The starting design is an antibody Fv modelled against a peptidoglycan-binding domain-containing protein from Streptomyces. All structures and outcomes described here are computed predictions, and none comes from an experiment.

Target sequence: MPTAPTADSVGSAQPGESQTVTGPVLRRGDKGPEVAELQQRLRQLSFYTHDITGNFNIQVENSVRSYQSARGISAEPGVYDAATRRSLESETSETSEPD

Starting design: VH: EVQLVESGGGLVQPGGSLRLSCAASGFTFSDYYMNWVRQAPGKGLEWVGEISLTSFSGTTHYAESVKGRFTISRDDSKNSLYLQMNSLKTEDTAVYYCARTNYYDSSLGETYGGMDPWGQGTTVTVSS VL: DIVMTQTPLSLSVTPGQPASISCKSSQSLPEDDGAYYLNWVLQKPGQSPQRLIYEASKRASGVPDRFSGSGSGTDFTLKISRVEAEDVGVYYCMQNESTITFGQGTKLEIK

Co-folded model of the target and the binder:
């Protein structure tokens, strides 16, 4: 049973202490402003190096997978779930300007 | 010299199962995404699904028409791609092709080179 | 899914004359660093499909320069400047921006 946890205490996050990160789960094939925001945040950390398209294509999927691996996030690879969103939003800022 | 060869096609009854294989040669199979694409008699091409690199967790994606019935897998040690087809329907009758997707992850950008090469196809007939 | 619509579905051309095939997507395909993830595939009679054009305008290795691709947004075009007998077959556009979908195909015949 591989249990090499990073500094991630997601499974033990206390109610009321962790930011409740709300937003849709995003995956391959999704589109829209939520995907554009994901792309922008991944680009802030250099995990995503392409244009902001608003399309969750193979490049976004691989960028999310790489981010999850780099942060030790235990989640479905390439799927932007609540745990991945919480981690990414904690180290990036929302931008209101289109790229 | 880069080749893909499908096998395993045949006649099967509705509700049956069949496993297709695709043997790769002439390239480093483990570096590439792979696809299955089918063509019903007299019809156009229909994407069936894809599988990523094993190092990318072997993530798969499927067309809606086959989700839950078909499973794509790969065995990099055998340079082989597979399509397990369950709960077959008459509308699954087609020639099935495997195809390689060129995808490179780089810091300067990424190029999708389309699907190249394609195999010769293997015929699946679902009929009583 | 992004629906790809090709026109015409059938095309009969005198040898040496140009041909043009249109492919329209149901949603705009965004540009990524100068590229559109729109491809053209040729299936010659009795053969498996083969790559023709990728990134909307780049010719695959071995494809003659009489073939060219262009377009942006929702509108993409494959052109053959001078059709030859060996060009007969069915041409498909394919997008791989989101999932993967093909157009219905355009059958090219020699008149």
């Amino acid at each position: 049973m591989p249990t090499a946890p990073t500094a991630d205490s997601v499974g033990s996050a206390q109610p009321g202490e962790s930011q409740t990160v709300t937003g849709p789960v995003l995956r391959r094939g999704d589109k829209g402003p939520e995907v554009a925001e994901l792309q922008q945040r991944l680009r802030q950390l250099s995990f995503y190096t392409h244009d902001i398209t608003g399309n969750f294509n193979i490049q976004v999927e691989n960028s999310v997978r790489s981010y999850q691996s780099a942060r030790g996030i235990s989640a479905e690879p390439g799927v932007y779930d609540a745990a991945t969103r919480r981690s990414l939003e904690s180290e990036t800022s929302e931008t209101s300007e289109p790229d | 010299e880069v080749q893909l060869v499908e096998s395993g096609g045949g006649l099967v009854q509705p509700g049956g199962s069949l496993r297709l294989s695709c043997a790769a040669s002439g390239f480093t199979f483990s570096d590439y995404y792979m696809n299955w694409v089918r063509q019903a008699p007299g019809k156009g091409l229909e994407w069936v699904g894809e599988i990523s690199l094993t190092s990318f967790s072997g993530t798969t994606h499927y067309a809606e028409s086959v989700k839950g019935r078909f499973t794509i897998s790969r065995d990099d040690s055998k340079n082989s791609l597979y399509l397990q087809m369950n709960s077959l329907k008459t509308e699954d009758t087609a020639v099935y092709y495997c195809a390689r997707t060129n995808y490179y992850d780089s810091s300067l950008g990424e190029t999708y080179g389309g699907m190249d090469p394609w195999g010769q196809g293997t015929t699946v007939t679902v009929s009583s | 899914d992004i629906v790809m619509t090709q026109t015409p579905l059938s095309l009969s051309v005198t040898p040496g004359q140009p041909a043009s095939i249109s492919c329209k997507s149901s949603q705009s395909l965004p540009e990524d660093d100068g590229a559109y993830y729109l491809n053209w595939v040729l299936q010659k009679p009795g053969q498996s499909p083969q790559r023709l054009i990728y990134e909307a305008s780049k010719r695959a290795s071995g494809v003659p320069d009489r073939f060219s691709g262009s377009g942006s947004g929702t509108d993409f075009t494959l052109k053959i400047s001078r059709v030859e007998a060996e060009d007969v077959g069915v041409y498909y556009c394919m997008q791989n921006e989101s999932t993967i979908t093909f157009g219905q195909g355009t059958k090219l015949e020699i008149k």

Residues are numbered sequentially along each chain, without an antibody numbering scheme. The heavy chain covers a helical stretch of the target. Heavy-chain Y33, Y103 and Y112 gather around target I58, Q59 and N62, while heavy-chain F56 rests against target N62 and R65. Heavy-chain E50 forms a salt bridge with target R28, and heavy-chain H61, a framework residue, meets target R28 and E61.

The light chain mainly reaches the neighbouring loops. Its CDR-L1 contacts target K31, H50, D51, T53 and N55, as well as Q59 in the helix, and its CDR-L3 hydrogen-bonds to target R28 and N55. Each mutant is compared with the baseline, meaning the best design up to that point.

## Mutant 1

Heavy-chain G109->I replaces a CDR-H3 glycine that has no persistent contact with the target. The mutant is predicted to bind better and becomes the baseline. The isoleucine makes no lasting contact either, and heavy-chain Y103 loses its packing against target Q59, so the contacts do not explain the gain. Replacing glycine may restrict the loop's flexibility.

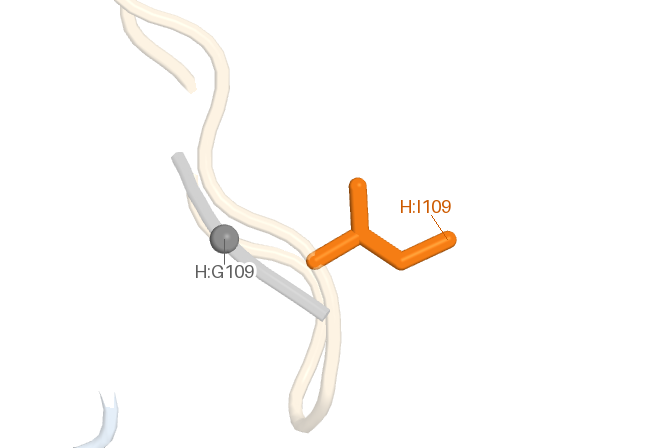
Heavy-chain G109->I is shown with the old residue in gray and the new in orange; target residues, blue in close-ups, are too distant to appear. Throughout, dashed lines are the polar contacts of just the one model drawn; the text follows the consensus of the predictions, so the two can differ.

## Mutant 2

Heavy-chain E50->R / light-chain Q27->T changes the CDR-H2 glutamate paired with target R28 and a CDR-L1 glutamine lying against target K31. Together they are predicted to destabilize the complex severely, and the baseline stands. No reliable binding pose emerges. Turning a salt bridge into an encounter between arginines is a likely cause, although the mutations are not tested separately.

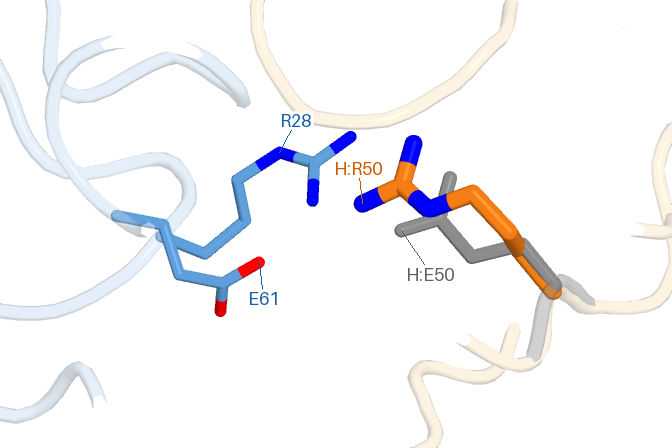
Heavy-chain E50->R is overlaid on the baseline pose beside target R28 and E61.

## Mutant 3

In CDR-H1, heavy-chain Y33->D removes a tyrosine that covers target I58 and hydrogen-bonds to target N62. Predicted binding is worse, so the tyrosine stays. The aspartate only grazes I58, and heavy-chain Y112 also loses its packing there. New hydrogen bonds from the heavy chain to target N62 and R65 do not compensate, which suggests that covering the hydrophobic I58 matters more than adding polar contacts nearby.

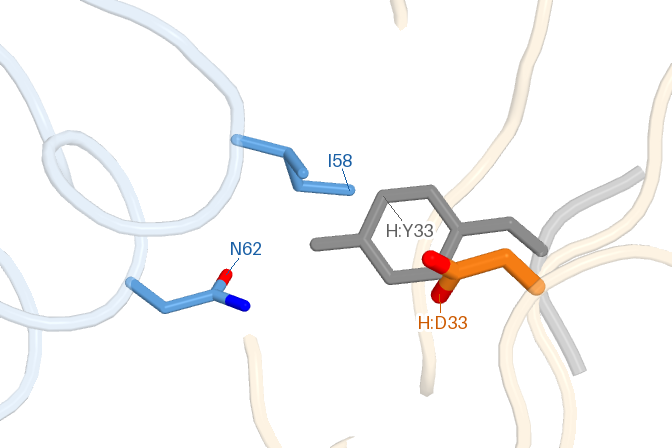
Heavy-chain Y33->D appears with target I58 and N62.

## Mutant 4

Heavy-chain E50->D / F56->Y alters both the CDR-H2 acid that pairs with target R28 and the ring resting on target N62 and R65. This mutant is predicted to bind far worse and is set aside. It cannot be placed on the target with confidence. Both changes look conservative, but aspartate may fall short of R28, or the added hydroxyl may not fit.

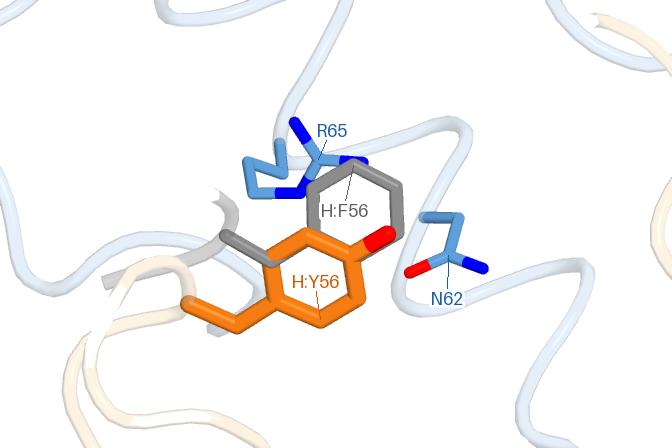
Heavy-chain F56->Y is drawn beside target N62 and R65.

## Mutant 5

Light-chain T99->V exchanges a hydroxyl for a methyl on a CDR-L3 residue that just brushes target G29. A large destabilization of the complex is predicted, and threonine is retained. The pose becomes uncertain, leaving no contacts to explain so strong a response. One possibility is that the hydroxyl supports the loop, while valine is too short to gain any packing in return.

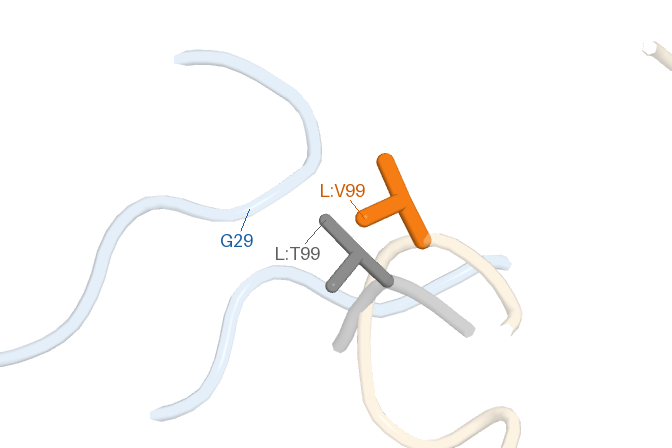
Light-chain T99->V is shown near target G29.

## Mutant 6

Light-chain Y37->V replaces the CDR-L1 tyrosine that hydrogen-bonds to target Q59. The Fv is predicted to bind much worse, leaving the baseline unchanged. No dependable pose is found. Valine lacks both the reach and the hydroxyl of tyrosine, so it probably cannot span the gap to Q59.

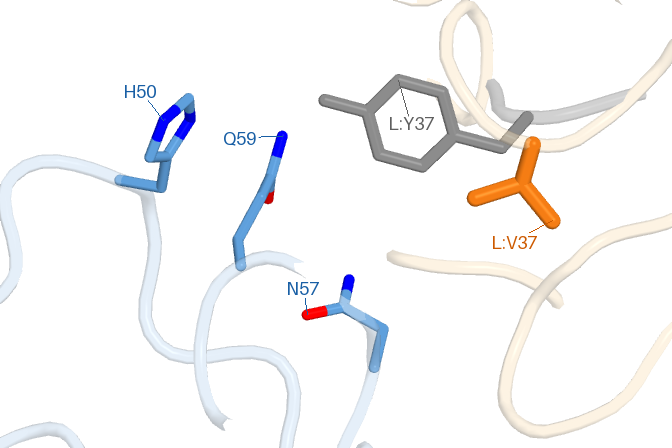
Light-chain Y37->V is superimposed on the baseline pose with target H50, N57 and Q59.

## Mutant 7

Light-chain E97->T / T99->L changes CDR-L3, where the glutamate lies against target N55 and hydrogen-bonds to it, and the threonine skims target G29. The pair is predicted to destabilize the complex greatly and is dropped. Its binding geometry is unresolved. Threonine at 97 may be too short to hold N55, but position 99 is already sensitive to valine, so either mutation could be responsible.

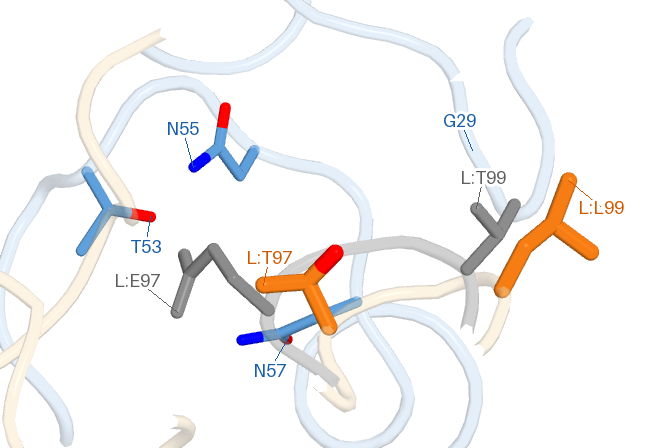
Light-chain E97->T / T99->L is placed on the baseline pose with target G29, T53, N55 and N57.

## Mutant 8

Heavy-chain F56->S removes the CDR-H2 ring that sits against target N62 and R65. Much worse binding is predicted, and phenylalanine remains. The mutant has no well-defined pose. An aromatic face offers a broad surface to amide and guanidinium groups, which a small serine presumably cannot replace.

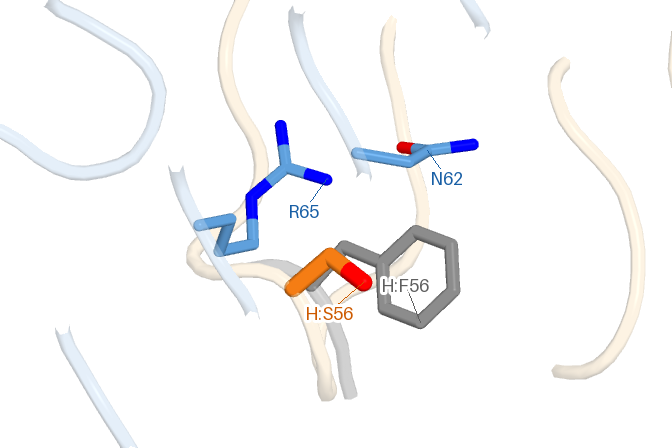
Heavy-chain F56->S appears alongside target N62 and R65.

## Mutant 9

Light-chain S98->Y enlarges a CDR-L3 residue whose backbone hydrogen-bonds to target R28. The mutation is predicted to destabilize the complex sharply and is not kept. With no trustworthy pose to inspect, the cause is uncertain, but a tyrosine may crowd the target loops where the antibody backbone approaches closely.

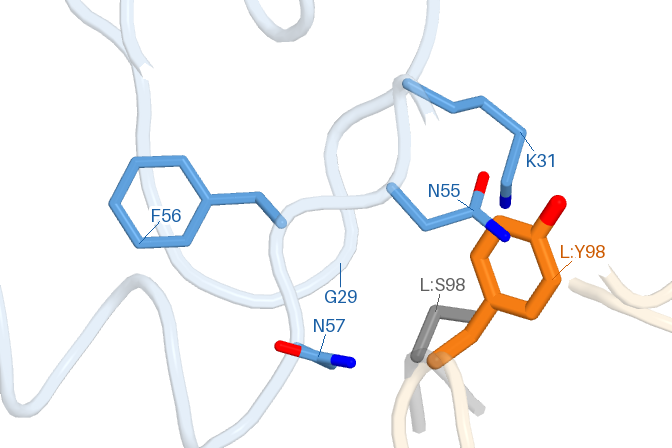
Light-chain S98->Y is overlaid on the baseline pose among target G29, K31, N55, F56 and N57.

## Mutant 10

Heavy-chain N102->D / light-chain T99->F combines a CDR-H3 position lacking sustained target contact with the threonine at the edge of target G29. The result is predicted to bind better, and both mutations enter the baseline.

Light-chain F99 now lies against target R28, while heavy-chain D102 remains unengaged. Light-chain S98 loses its backbone bond to R28, and light-chain Q27 trades packing for a hydrogen bond with target K31. An aromatic ring may suit the arginine in a way that valine and leucine do not, though a contribution from D102 cannot be excluded.

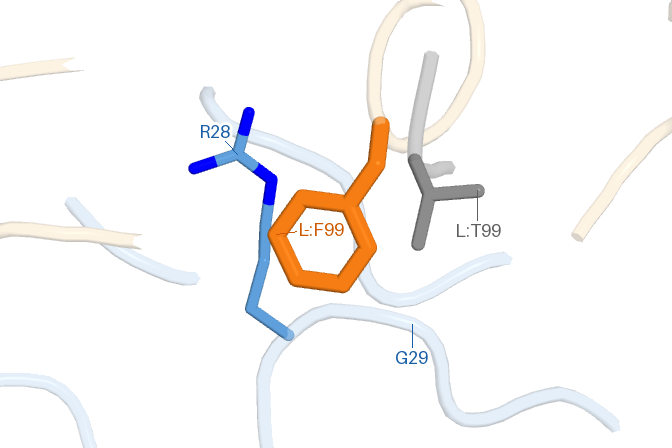
Light-chain T99->F is drawn with target R28 and G29.

## Mutant 11

Heavy-chain E50->Q neutralizes the glutamate that forms a salt bridge with target R28 and sits near the like-charged target E61. The complex is predicted to be far less stable, so glutamate stays. No convincing pose remains. Because glutamine is similar in size, the negative charge appears to be what matters, outweighing any repulsion from E61.

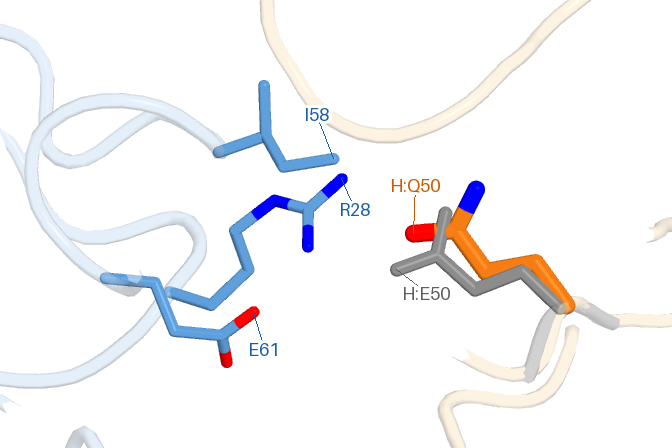
Heavy-chain E50->Q is superimposed on the baseline pose near target R28, I58 and E61.

## Mutant 12

Heavy-chain S55->F / D105->Y replaces a CDR-H2 serine that grazes target R65 and a CDR-H3 aspartate without a regular target partner. This combination is predicted to bind worse and is discarded. Neither ring finds a lasting contact. Heavy-chain Y33 switches its hydrogen bond from target N62 to E61, heavy-chain H61 loses its bond to target E61, and heavy-chain F56 takes over from S57 at target P77. The added bulk may shift the existing interface unfavourably.

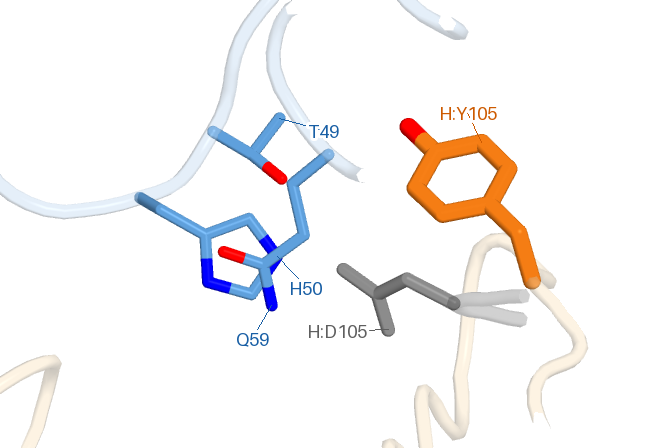
Heavy-chain D105->Y is shown with target T49, H50 and Q59.

## Mutant 13

Heavy-chain D105->E lengthens the same unengaged CDR-H3 aspartate while preserving its charge. The mutation is predicted to stabilize the complex and is carried forward. Glutamate also lacks a consistent target contact, although light-chain F99 now extends its packing to target G29. The benefit is probably indirect, as no contact at position 105 accounts for it.

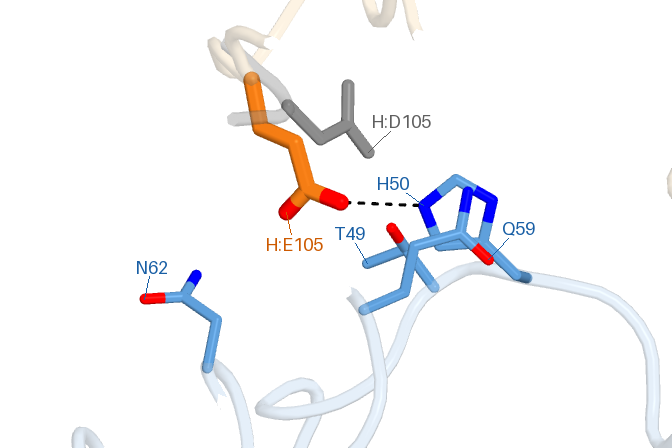
Heavy-chain D105->E appears with target T49, H50, Q59 and N62.

## Mutant 14

Light-chain Y37->L / S98->G removes the tyrosine bonded to target Q59 and a serine now in marginal contact with target G29. Predicted binding is far worse, and neither mutation is adopted. Leucine settles against target N57, and glycine only brushes target R28. Heavy-chain Y33 gains hydrogen bonds to target E61 and R65, but heavy-chain F56 and H61 lose their contacts with target N62 and E61, respectively. Losing the tyrosine plausibly contributes, as with valine, and glycine may also loosen CDR-L3.

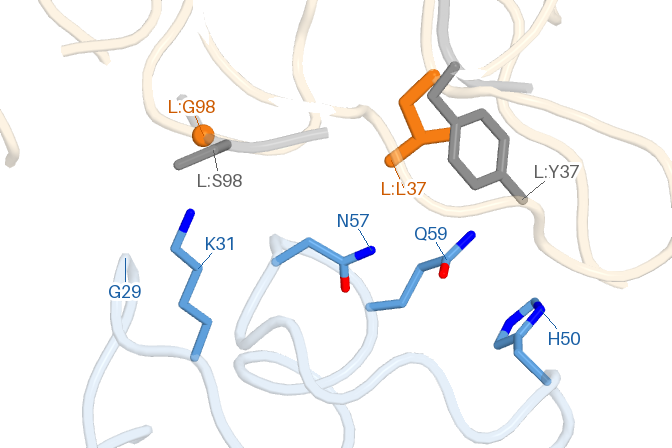
Light-chain Y37->L / S98->G is drawn among target G29, K31, H50, N57 and Q59.

## Mutant 15

Heavy-chain S107->G / M115->F changes CDR-H3 residues that do not consistently touch the target. Better binding is predicted, making this the new baseline. Neither replacement engages the target, so the contacts offer no explanation. Glycine might ease a turn, or phenylalanine might firm up the base of the loop.

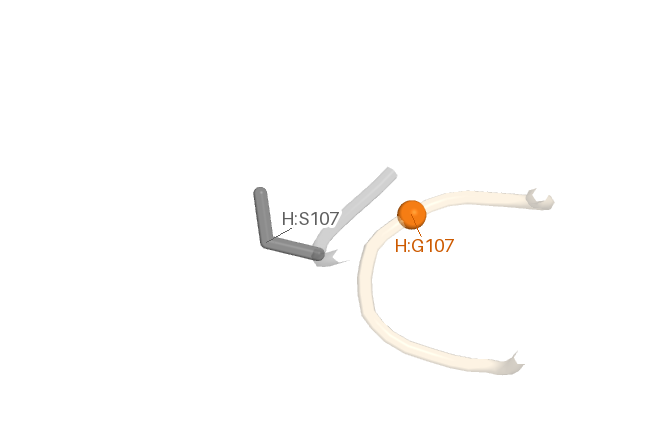
Heavy-chain S107->G is shown with the previous binder overlaid on the new pose and no target residue in range.

## Mutant 16

Heavy-chain T101->L / E110->L replaces a CDR-H3 threonine with no stable target contact and a glutamate that lightly meets target H50 and Q59. The pair is predicted to stabilize the complex and joins the baseline. On the heavy chain, L101 grazes target I58, the L110 backbone hydrogen-bonds to target H50 and Q59, and I109 now rests on target T49. Because the new bonds use the backbone, closer seating of the loop is a likely reason, though neither leucine can be credited alone.

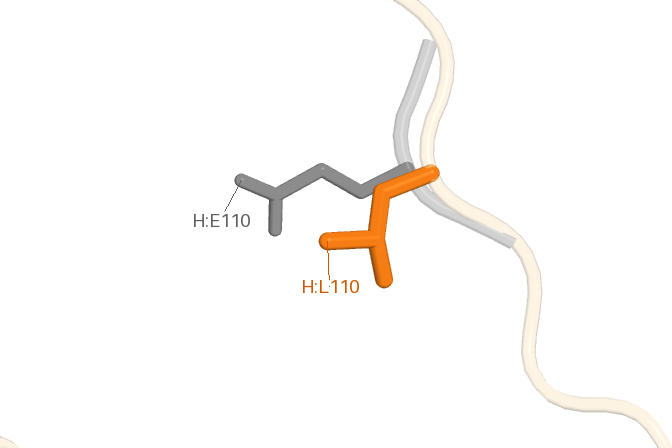
Heavy-chain E110->L is shown in close-up, with no target residue drawn.

## Mutant 17

Light-chain Y37->M / F99->H replaces a tyrosine that now only skims target H50 and Q59, along with the ring covering target R28 and G29. The mutant is predicted to bind far worse, and the baseline holds. Methionine makes glancing contact with target N57 and I58, while histidine keeps no lasting hold on the target. The smaller, more polar ring may forfeit useful packing, but the other replacements of Y37 suggest that its loss also matters.

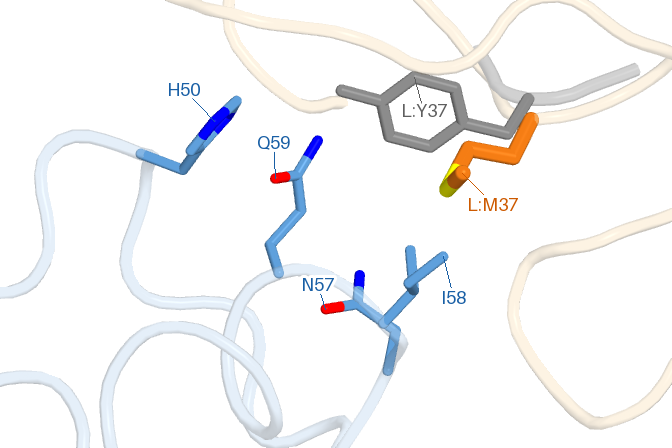
Light-chain Y37->M appears beside target H50, N57, I58 and Q59.

## The final design and the target's preferences

Mutant 16 is the best design overall and is predicted to bind far better than the start. It carries heavy-chain T101->L / N102->D / D105->E / S107->G / G109->I / E110->L / M115->F and light-chain T99->F.

Final design: VH: EVQLVESGGGLVQPGGSLRLSCAASGFTFSDYYMNWVRQAPGKGLEWVGEISLTSFSGTTHYAESVKGRFTISRDDSKNSLYLQMNSLKTEDTAVYYCARLDYYESGLILTYGGFDPWGQGTTVTVSS VL: DIVMTQTPLSLSVTPGQPASISCKSSQSLPEDDGAYYLNWVLQKPGQSPQRLIYEASKRASGVPDRFSGSGSGTDFTLKISRVEAEDVGVYYCMQNESFITFGQGTKLEIK

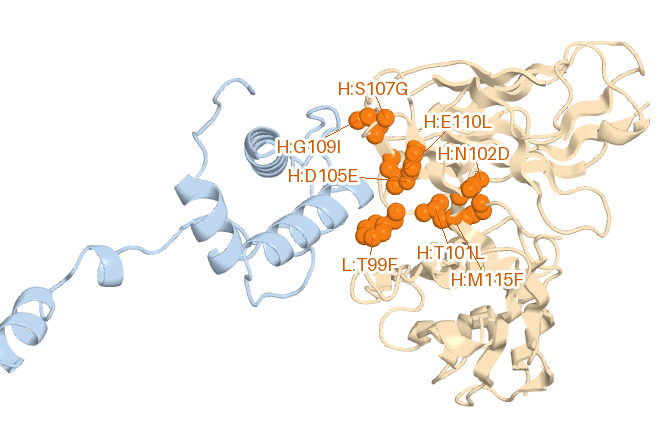
The final complex shows the target in pale blue and the binder in pale orange, with side chains that differ from the start as orange spheres.

Around target R28, the predictions favor a glutamate at heavy-chain 50 for the salt bridge, with heavy-chain H61 and a phenylalanine at light-chain 99 providing ring surfaces. Along the helix they favor aromatic residues: heavy-chain Y33 and Y112 cover target I58 and hydrogen-bond to N62, and heavy-chain F56 lies across target N62 and R65. Tyrosine is also preferred at light-chain 37, although its final contacts are faint.

The target loop from H50 to N57 is met largely by polar groups, with light-chain D32 and D33 at the H50 and D51 end and light-chain E97 bonding to target N55 and N57. None of these is tested alone. CDR-H3 is the most accommodating region, ending with heavy-chain I109 against target T49 and the heavy-chain L110 backbone bonded to target H50 and Q59.

The predictions argue against neutralizing heavy-chain E50, shrinking the interface aromatics, placing a bulky residue at light-chain 98, or assuming that any hydrophobic side chain will serve at light-chain 99. Even conservative substitutions at the established contacts can carry a large predicted cost.